An arginine in the middle of an arginine-rich helix marked this site on the ribonuclease P protein component from a Pseudomonadota bacterium. The binder was an antibody Fv. All structures were modeled, and every verdict on binding was a prediction from those models, not a measurement.

Target: MGAADVAATLKAGKPVRTPAGLVLYRRPNEVGYARLGLIIPKRLVRTAVARNRIRRLAREAFRLEQLRLGGVDCVVRMTRPLGDGELRLADFQALMRRAADA

Starting Fv: VH: QVQLVQSGAEVKKPGSSVKVSCKASGGTSDLGLISWVRQAPGQGLEWMGGIATDIRLTNYAQKFQGRVTITADESTSTAYMELSSLRSEDTAVYYCARELDYSDSFYYPYDDGLGIWGQGTTVTVSS VL: QSALTQPASVSASPGQSITISCTGTSSDIGRYDSVSWYQQHPGKAPKLLIFDVSKRASGVSHRFSGSKSGNTASLTISGLQAEDEADYYCASGDFFGFVVFGTGTKVTVL

Here is the predicted structure of the unmutated complex.
């Protein structure tokens, strides 16, 4: 999934939101299996260590939920800063399951 | 730049165990995902398992389930692989390898690959 | 868990192009964009060449390119050089769980 596919998904994709400040945009694709893009703005997550952890969480959740999502391109975007709490694997899985069920 | 330095060669008897260390140094990245891959003499690469402690995840290849234990210590940036009940067919070079660093926060397709490899640890199992 | 199938060997003369196939199933290569390729010279650790099907690792020559169609990934080496003589492995997998390596291909430069 390249930059053009990410841009198209953000422009035309339907958003799914959670209370954790994550938004998933999804759009049907031609390849027939789910693909993932992730946007973690440096202004919201300042350290590389924290961004890498979020990346690992999103990818593991995607691995677990990929078949359920089906043939869609998915872009997950963080929309607010990390507070005192931390994002967890379950937060990403819930988002992807909601996206699969919608 | 992150470097992975492994512990030295080991000679072991059948039935014993071996524990190989893999220390990450340099760069600003965390330990990240560390995979263990072995290669028997004249053979191909074989994935054994991997660990990412920051998300509390450890996975093992089915072939090694029950004999391999992979752990890590974030405070020393060191991963470990312990293989028990050693047999002569476990004679191999054992590598640790780290996933690629995330280099861009604007958008992120898959960056799946074992980008940094340790020098390898030769384990010889013989009588 | 079956290894991904690669040809055992491929050979060509300097300056020619070669393609190494890596055939899996709809449960691995046909399902994931996480295909990677590794080069290994004798006595050395593997070196990542290609990840995510077609992305070159930092410092890797543009002579190396990757692609995928259906359940088969391909590594192409154009402008073959003596230094390209090595073993080549594909791998398919997700982030953690089930990295599967190919059987390996010895490339000989004639």
């Amino acid at each position: 999934m390249g930059a053009a596919d990410v841009a198209a998904t953000l422009k035309a994709g339907k958003p799914v939101r959670t209370p954790a400040g994550l938004v998933l945009y999804r759009r049907p694709n031609e390849v027939g299996y789910a693909r993932l893009g992730l946007i973690i703005p440096k202004r919201l997550v300042r350290t590389a260590v924290a961004r890498n952890r979020i990346r690992r969480l999103a990818r593991e959740a995607f691995r677990l939920e990929q078949l359920r999502l089906g043939g869609v391109d998915c872009v997950v975007r963080m929309t607010r800063p990390l507070g005192d709490g931390e994002l967890r694997l379950a937060d990403f899985q819930a988002l992807m399951r909601r996206a699969a069920d919608a | 730049q992150v470097q992975l330095v492994q512990s030295g060669a080991e000679v072991k008897k059948p039935g014993s165990s071996v524990k190989v260390s893999c220390k990450a140094s340099g760069g600003t990245s965390d330990l990240g995902l560390i995979s263990w891959v072995r290669q028997a003499p004249g053979q191909g690469l074989e994935w054994m398992g991997g660990i990412a402690t920051d998300i509390r995840l450890t996975n093992y290849a089915q072939k090694f389930q029950g004999r391999v234990t992979i752990t890590a210590d974030e405070s020393t940036s060191t991963a470990y692989m312990e293989l028990s009940s050693l047999r002569s067919e476990d004679t191999a070079v054992y590598y640790c390898a780290r996933e690629l660093d995330y280099s861009d926060s604007f958008y992120y397709p898959y960056d799946d690959g074992l980008g940094i490899w340790g020098q390898g640890t030769t384990v010889t199992v013989s009588s | 868990q079956s290894a991904l199938t690669q040809p055992a060997s491929v050979s060509a003369s300097p300056g020619q192009s070669i393609t190494i196939s890596c055939t899996g199933t709809s449960s691995d290569i046909g399902r994931y964009d996480s295909v990677s390729w590794y080069q290994q010279h004798p006595g050395k650790a593997p070196k990542l060449l290609i990840f995510d099907v077609s992305k070159r690792a930092s410092g890797v020559s543009h002579r190396f390119s990757g692609s995928k169609s259906g359940n088969t990934a391909s590594l192409t080496i154009s402008g073959l050089q003596a230094e390209d003589e090595a073993d080549y492995y594909c791998a398919s997998g997700d982030f953690f769980g089930f990295v599967v390596f190919g059987t390996g291909t010895k490339v000989t430069v004639l």

Numbering ran sequentially along each chain, not by an antibody scheme. The arginine was target R56, which began in salt bridges with heavy D30, D54 and E99. Each mutant was compared with the parent, the best design up to that point.

## Mutant 1

The heavy I55Y, light R31A mutant was thought to be far less able to bind. Heavy I55, in CDR-H2, had packed against target R56 and L57, while light R31, in CDR-L1, had hydrogen-bonded to target Q66 through backbone and rested on L67. No reliable complex emerged, so either the added ring or the shortened side chain could have been responsible.

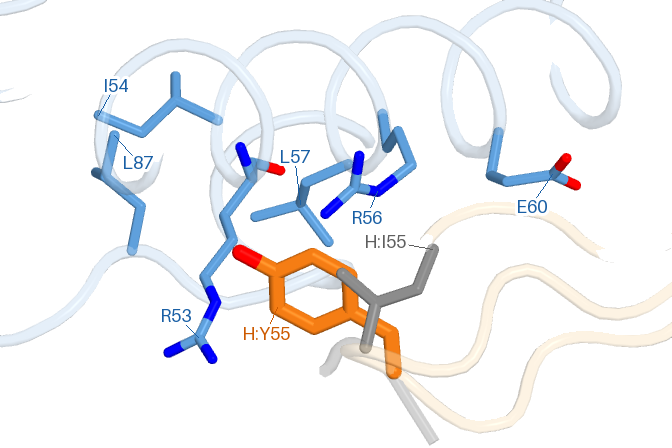
Heavy I55Y near target R53, R56, L57 and E60, with the old side chain gray, the new one orange and target residues blue. Throughout, dashed lines are the polar contacts of just the one model drawn; the text goes by what most predictions agree on, which may be fewer bonds.

## Mutant 2

Heavy Y107N with Y108H seemed to leave complex formation unaffected, and the parent stayed. In CDR-H3, Y107 gave up packing on target V6, and Y108 lost its hydrogen bonds and packing with target L38 and R55. New hydrogen bonds may have compensated: heavy D101 reached target N52, and heavy Y102 reached the backbone of target L38 and I40.

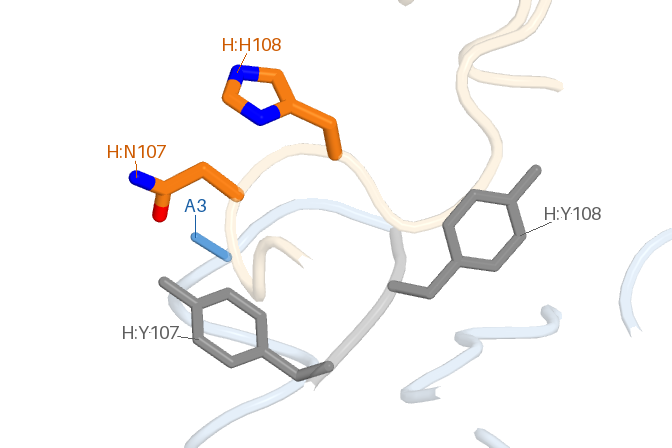
Heavy Y107N and Y108H near target A3, with the old binder laid onto the new pose.

## Mutant 3

The heavy I55N, R56W mutant probably bound much worse. A polar amide replaced the isoleucine lying against target R56 and L57, and a bulky indole replaced heavy R56, which had made no lasting contact. Lost hydrophobic packing was a plausible cause, but the model gave no dependable pose to check.

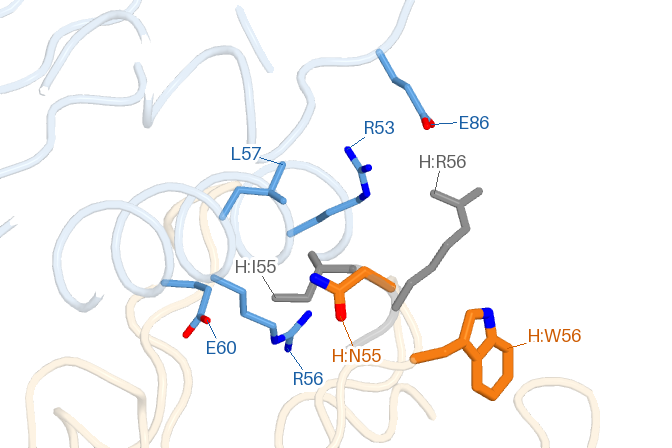
Heavy I55N and R56W laid onto the earlier pose, near target R53, R56, L57 and E60.

## Mutant 4

With heavy I55V and F106Y, predicted binding was far weaker than the parent's. Heavy F106 had only grazed target L38 and I39, and both changes were conservative, yet the docking became uncertain. Larger, polar and smaller replacements had now all fared badly at heavy 55, suggesting a close fit for isoleucine, although each came with a second change.

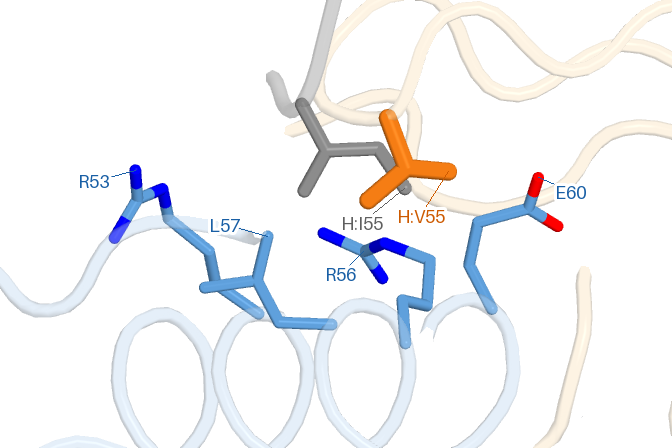
Heavy I55V beside target R53, R56, L57 and E60.

## Mutant 5

The model suggested that heavy P109Y with light F98L tightened binding, and this mutant became the parent. Heavy P109 had brushed target M1, L36 and G37; the tyrosine brushed M1, G2 and R59. Light 98 lost a faint contact with target R63, while heavy Y110 gained packing on target R59. Removing the proline may have let CDR-H3 settle a ring against that arginine, though neither change was tested alone.

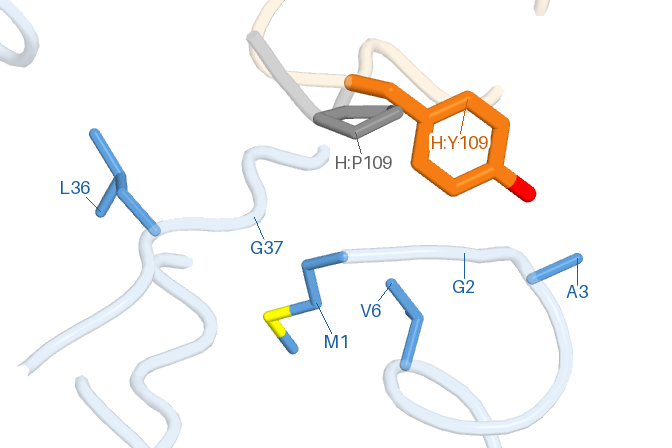
Heavy P109Y near target M1, G2, L36 and G37.

## Mutant 6

Heavy A52D with Y110D was expected to leave the binder much less able to bind. Heavy A52 had sat at the edge of target R56, and heavy Y110 had packed on target R59. No credible pose remained. Nearby arginines evidently did not guarantee a welcome for acids, perhaps because aspartate could not replace a ring's packing surface.

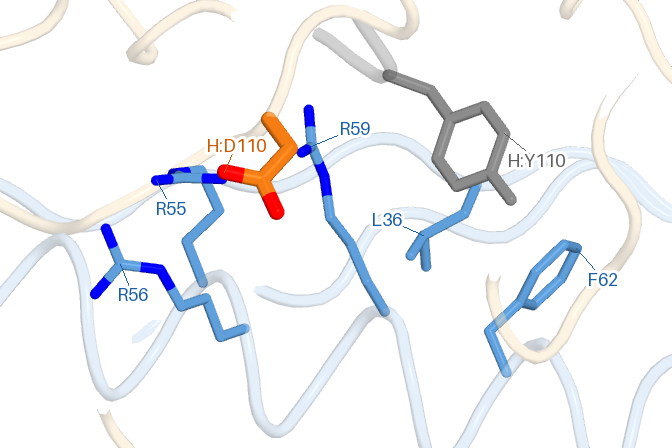
Heavy Y110D laid onto the earlier pose, near target R55, R59 and F62.

## Mutant 7

Relative to the parent, heavy D104P with D111G appeared neutral for complex formation and was not kept. Position 104 went from no stable contact to skimming target I40 and K42, while 111 lost a backbone hydrogen bond to target R59. Heavy L100 gained a hydrogen bond to target R55 and heavy Y102 engaged target I40, but heavy F106 stopped packing on target I39. The exchanges apparently balanced.

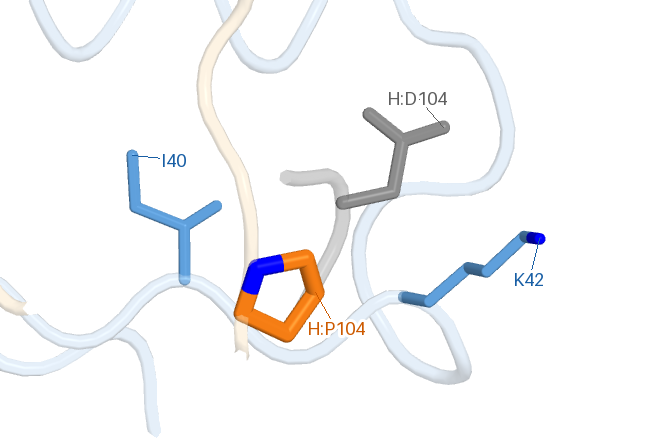
Heavy D104P near target I40 and K42, with the old binder laid onto the new pose.

## Mutant 8

The heavy G32K, Y108E mutant likely bound far worse, and could not be placed reliably. Heavy G32, in CDR-H1, had lain just beside target R56, where lysine would add both bulk and like charge. Heavy Y108 only brushed target G37 and L38 in this parent, so its contacts revealed little about the glutamate's part.

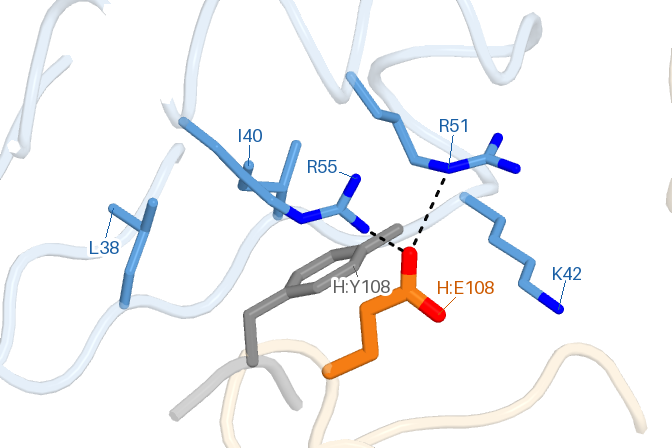
Heavy Y108E near target L38, R51 and R55.

## Mutant 9

Heavy E99P with Y110F was computed to bind more weakly than the parent. Heavy E99 had formed salt bridges with target R55, R56 and R59, and proline kept none. Phenylalanine at 110 also lost the packing on target R59. A new bridge from heavy D112 to target R55 apparently fell short of replacing an acid shared by several arginines.

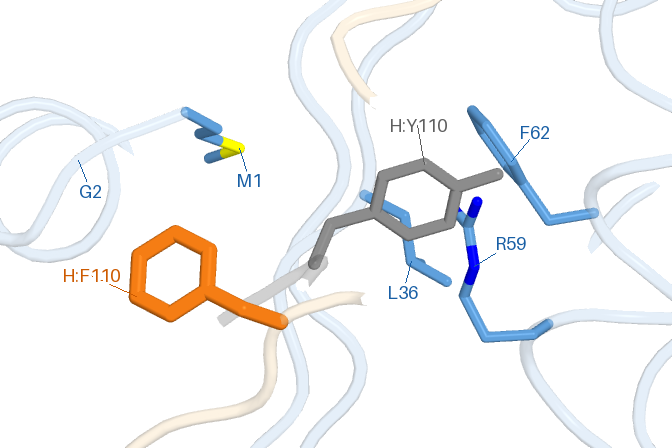
Heavy Y110F near target L36, R59 and F62.

## Mutant 10

The modeled complex indicated that heavy D104Q with light F95I loosened binding. The glutamine gained a hydrogen bond and packing with target K42. However, light F95, in CDR-L3, had packed on target R59, which isoleucine scarcely reached, and heavy F106 lost its packing on target I39. The lost aromatic contacts may have outweighed the new polar one.

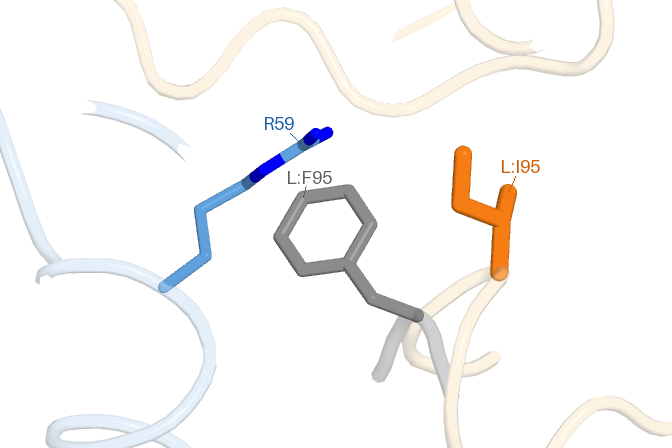
Light F95I beside target R59.

## Mutant 11

The heavy F106L, Y108K mutant was thought to be a far poorer binder. Leucine only grazed target L38 and I39, where F106 had packed on I39, and position 108 moved from target G37 and L38 toward A3. The pose shifted: heavy Y102 met target R51 and heavy D104 bridged to target K42, but heavy Y110 left target R59. A smaller hydrophobe, or added positive charge near this basic surface, could have unseated the loop.

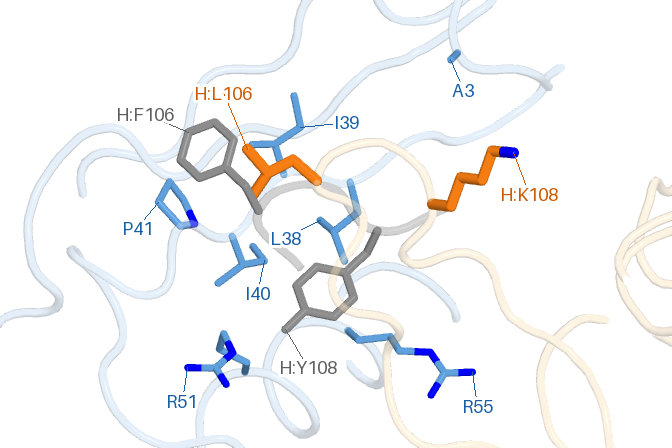
Heavy F106L and Y108K near target A3, L38, I39 and R55.

## Mutant 12

Heavy G32D with Y108N seemed to disfavor complex formation strongly, leaving no trustworthy pose. The parent's contacts were faint at both positions, with target R56 and with target G37 and L38, respectively. Since an acid at heavy 32 fared as badly as a base, crowding or backbone strain looked likelier than charge, although heavy 108 had changed both times.

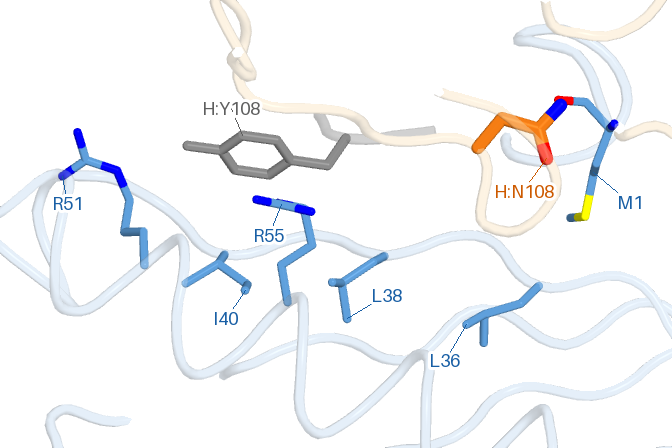
Heavy Y108N laid onto the earlier pose, near target L38, R51 and R55.

## Mutant 13

The heavy G32A, E99H mutant probably bound much worse. Histidine removed the charge that had paired with target R55, R56 and R59, and alanine added a methyl beside R56. The complex could not be modeled with confidence. The outcome was poorer than with E99P, consistent with an extra cost at heavy 32 without isolating one.

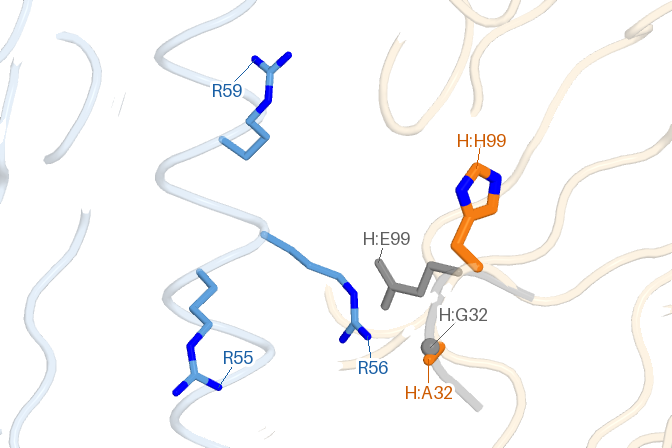
Heavy G32A and E99H near target R55, R56 and R59.

## Mutant 14

Heavy D54E with F106H gave far weaker predicted binding and no settled pose. Heavy D54 had packed on target R53 and R56, with a backbone hydrogen bond to the former and a salt bridge to the latter. Glutamate kept the charge but may have overreached. Histidine, meanwhile, offered a more polar partner for target I39 than heavy F106 had.

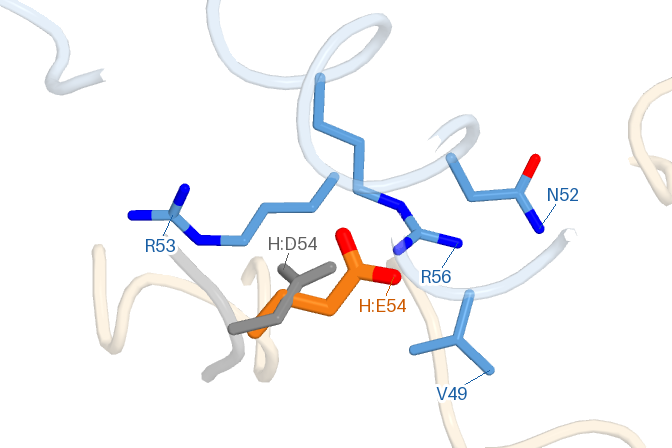
Heavy D54E laid onto the earlier pose, near target N52, R53 and R56.

## Mutant 15

Modeling suggested that heavy S29M with N59Y strengthened binding, and both changes were carried forward. Heavy 29 went from no lasting contact to grazing target V49. Heavy N59 had hardly reached target R63, whereas the tyrosine packed on target E60 and hydrogen-bonded to it. A ring with a hydroxyl donor suited that glutamate and was the likelier contributor, though it was not isolated.

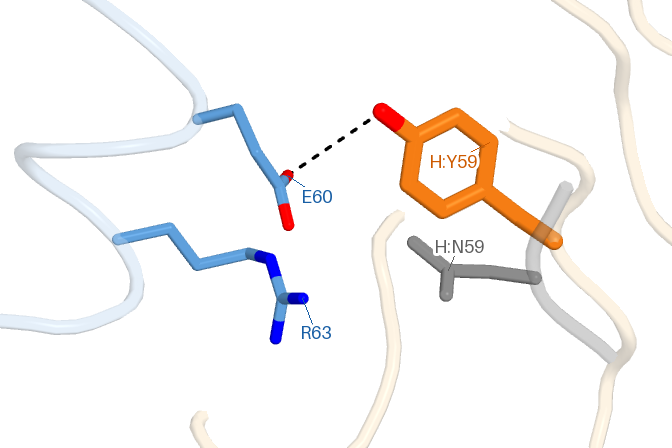
Heavy N59Y beside target E60 and R63.

## Mutant 16

The heavy L57Q, D111G mutant was expected to bind far better, and became the parent. Locally little changed: heavy 57 still packed on target E60, and heavy 111 still skimmed target R59. Elsewhere, heavy D101 gained packing on target N52, and light G30 and F96 gained backbone hydrogen bonds to target Y33 and R63, respectively. Target R56 lost its salt bridge with heavy D30 and packing with heavy D54, but also the repulsive proximity of heavy R98.

Glutamine may have suited the charged surroundings, and glycine may have freed CDR-H3. D111G had been neutral alongside D104P in an earlier parent, which pointed toward L57Q or the combination without settling it.

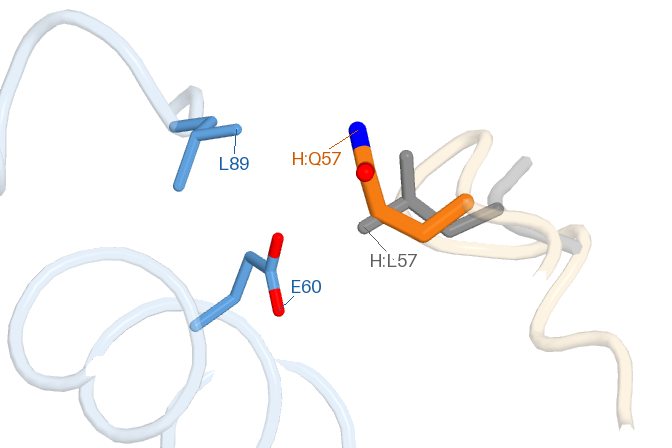
Heavy L57Q near target E60 and L89.

## Mutant 17

Heavy G32W with Y59R appeared to disfavor the complex heavily, and no reliable pose was found. Tryptophan put a large ring beside target R56, again pairing a replacement of this glycine with a steep loss. Arginine removed the tyrosine that hydrogen-bonded to and packed on target E60; it might have paired with E60, but target R63 was also near.

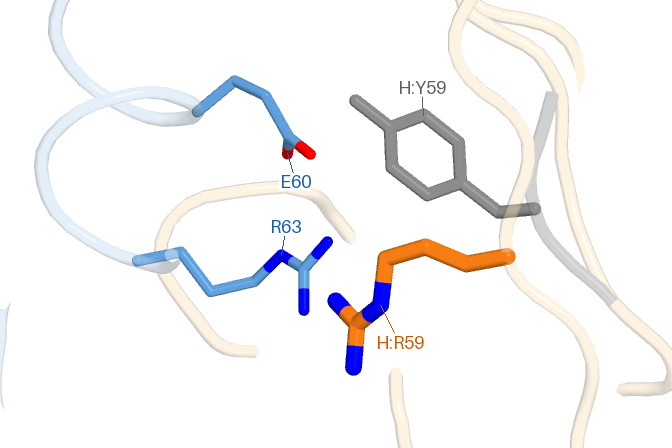
Heavy Y59R beside target E60 and R63.

## Mutant 18

The heavy D101Y, light F95K mutant likely bound far worse, with no dependable docking. Heavy D101 had packed on target N52, and light F95 on target Q66 and L67, with a backbone hydrogen bond to Q66. Losing an acid and adding a base plausibly clashed with this positive surface, as might the exchange of shapes.

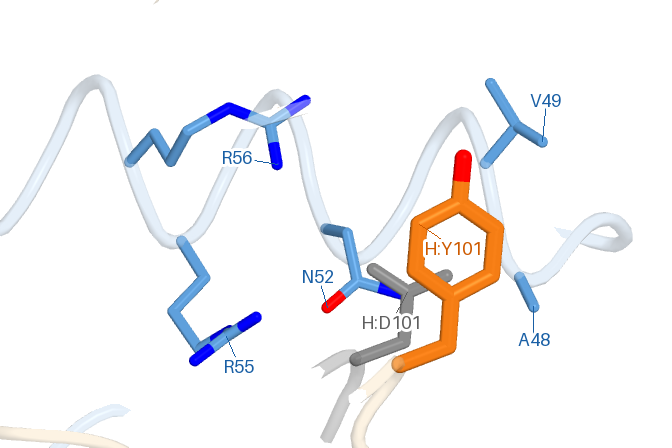
Heavy D101Y near target N52, R55 and R56.

## What the predictions favored

The best design was mutant 16, which carried heavy S29M, L57Q, N59Y, P109Y and D111G with light F98L. It had a confidently modeled interface and was predicted to bind far better than the start.

Final Fv: VH: QVQLVQSGAEVKKPGSSVKVSCKASGGTMDLGLISWVRQAPGQGLEWMGGIATDIRQTYYAQKFQGRVTITADESTSTAYMELSSLRSEDTAVYYCARELDYSDSFYYYYGDGLGIWGQGTTVTVSS VL: QSALTQPASVSASPGQSITISCTGTSSDIGRYDSVSWYQQHPGKAPKLLIFDVSKRASGVSHRFSGSKSGNTASLTISGLQAEDEADYYCASGDFFGLVVFGTGTKVTVL

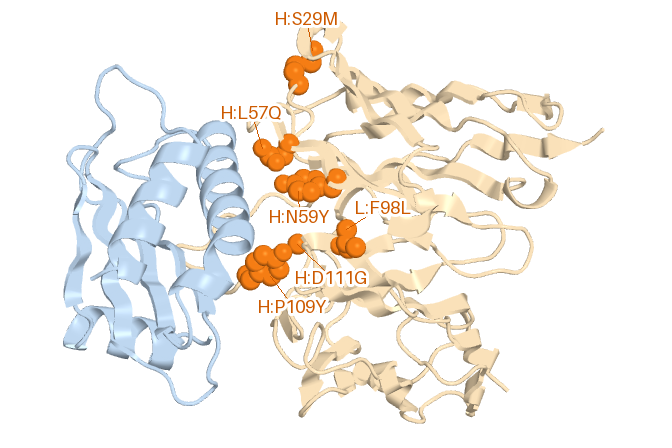
The final complex, with the target pale blue, the binder pale orange and side chains differing from the start as orange spheres.

The predictions favored well-placed acids against the target's arginine helix: heavy D54 at R56, and heavy E99 at R56 and R59. Around them, they favored heavy I55 against target R56 and L57, and aromatic rings, with heavy Y102 and Y107 on target R55, heavy Y109 on target R59 and F62, and light F95 on target Q66 and L67. Target E60 was best served by neutral polar partners, heavy Q57 and Y59, while light-chain hydrogen bonds held target Y33, R63 and Q66.

The models argued against any side chain at heavy 32, replacing heavy I55 or E99, lengthening heavy D54, stripping rings from heavy 106, heavy 110 or light 95, and adding positive charge near the site. Because changes always came in pairs, these preferences remained inferences.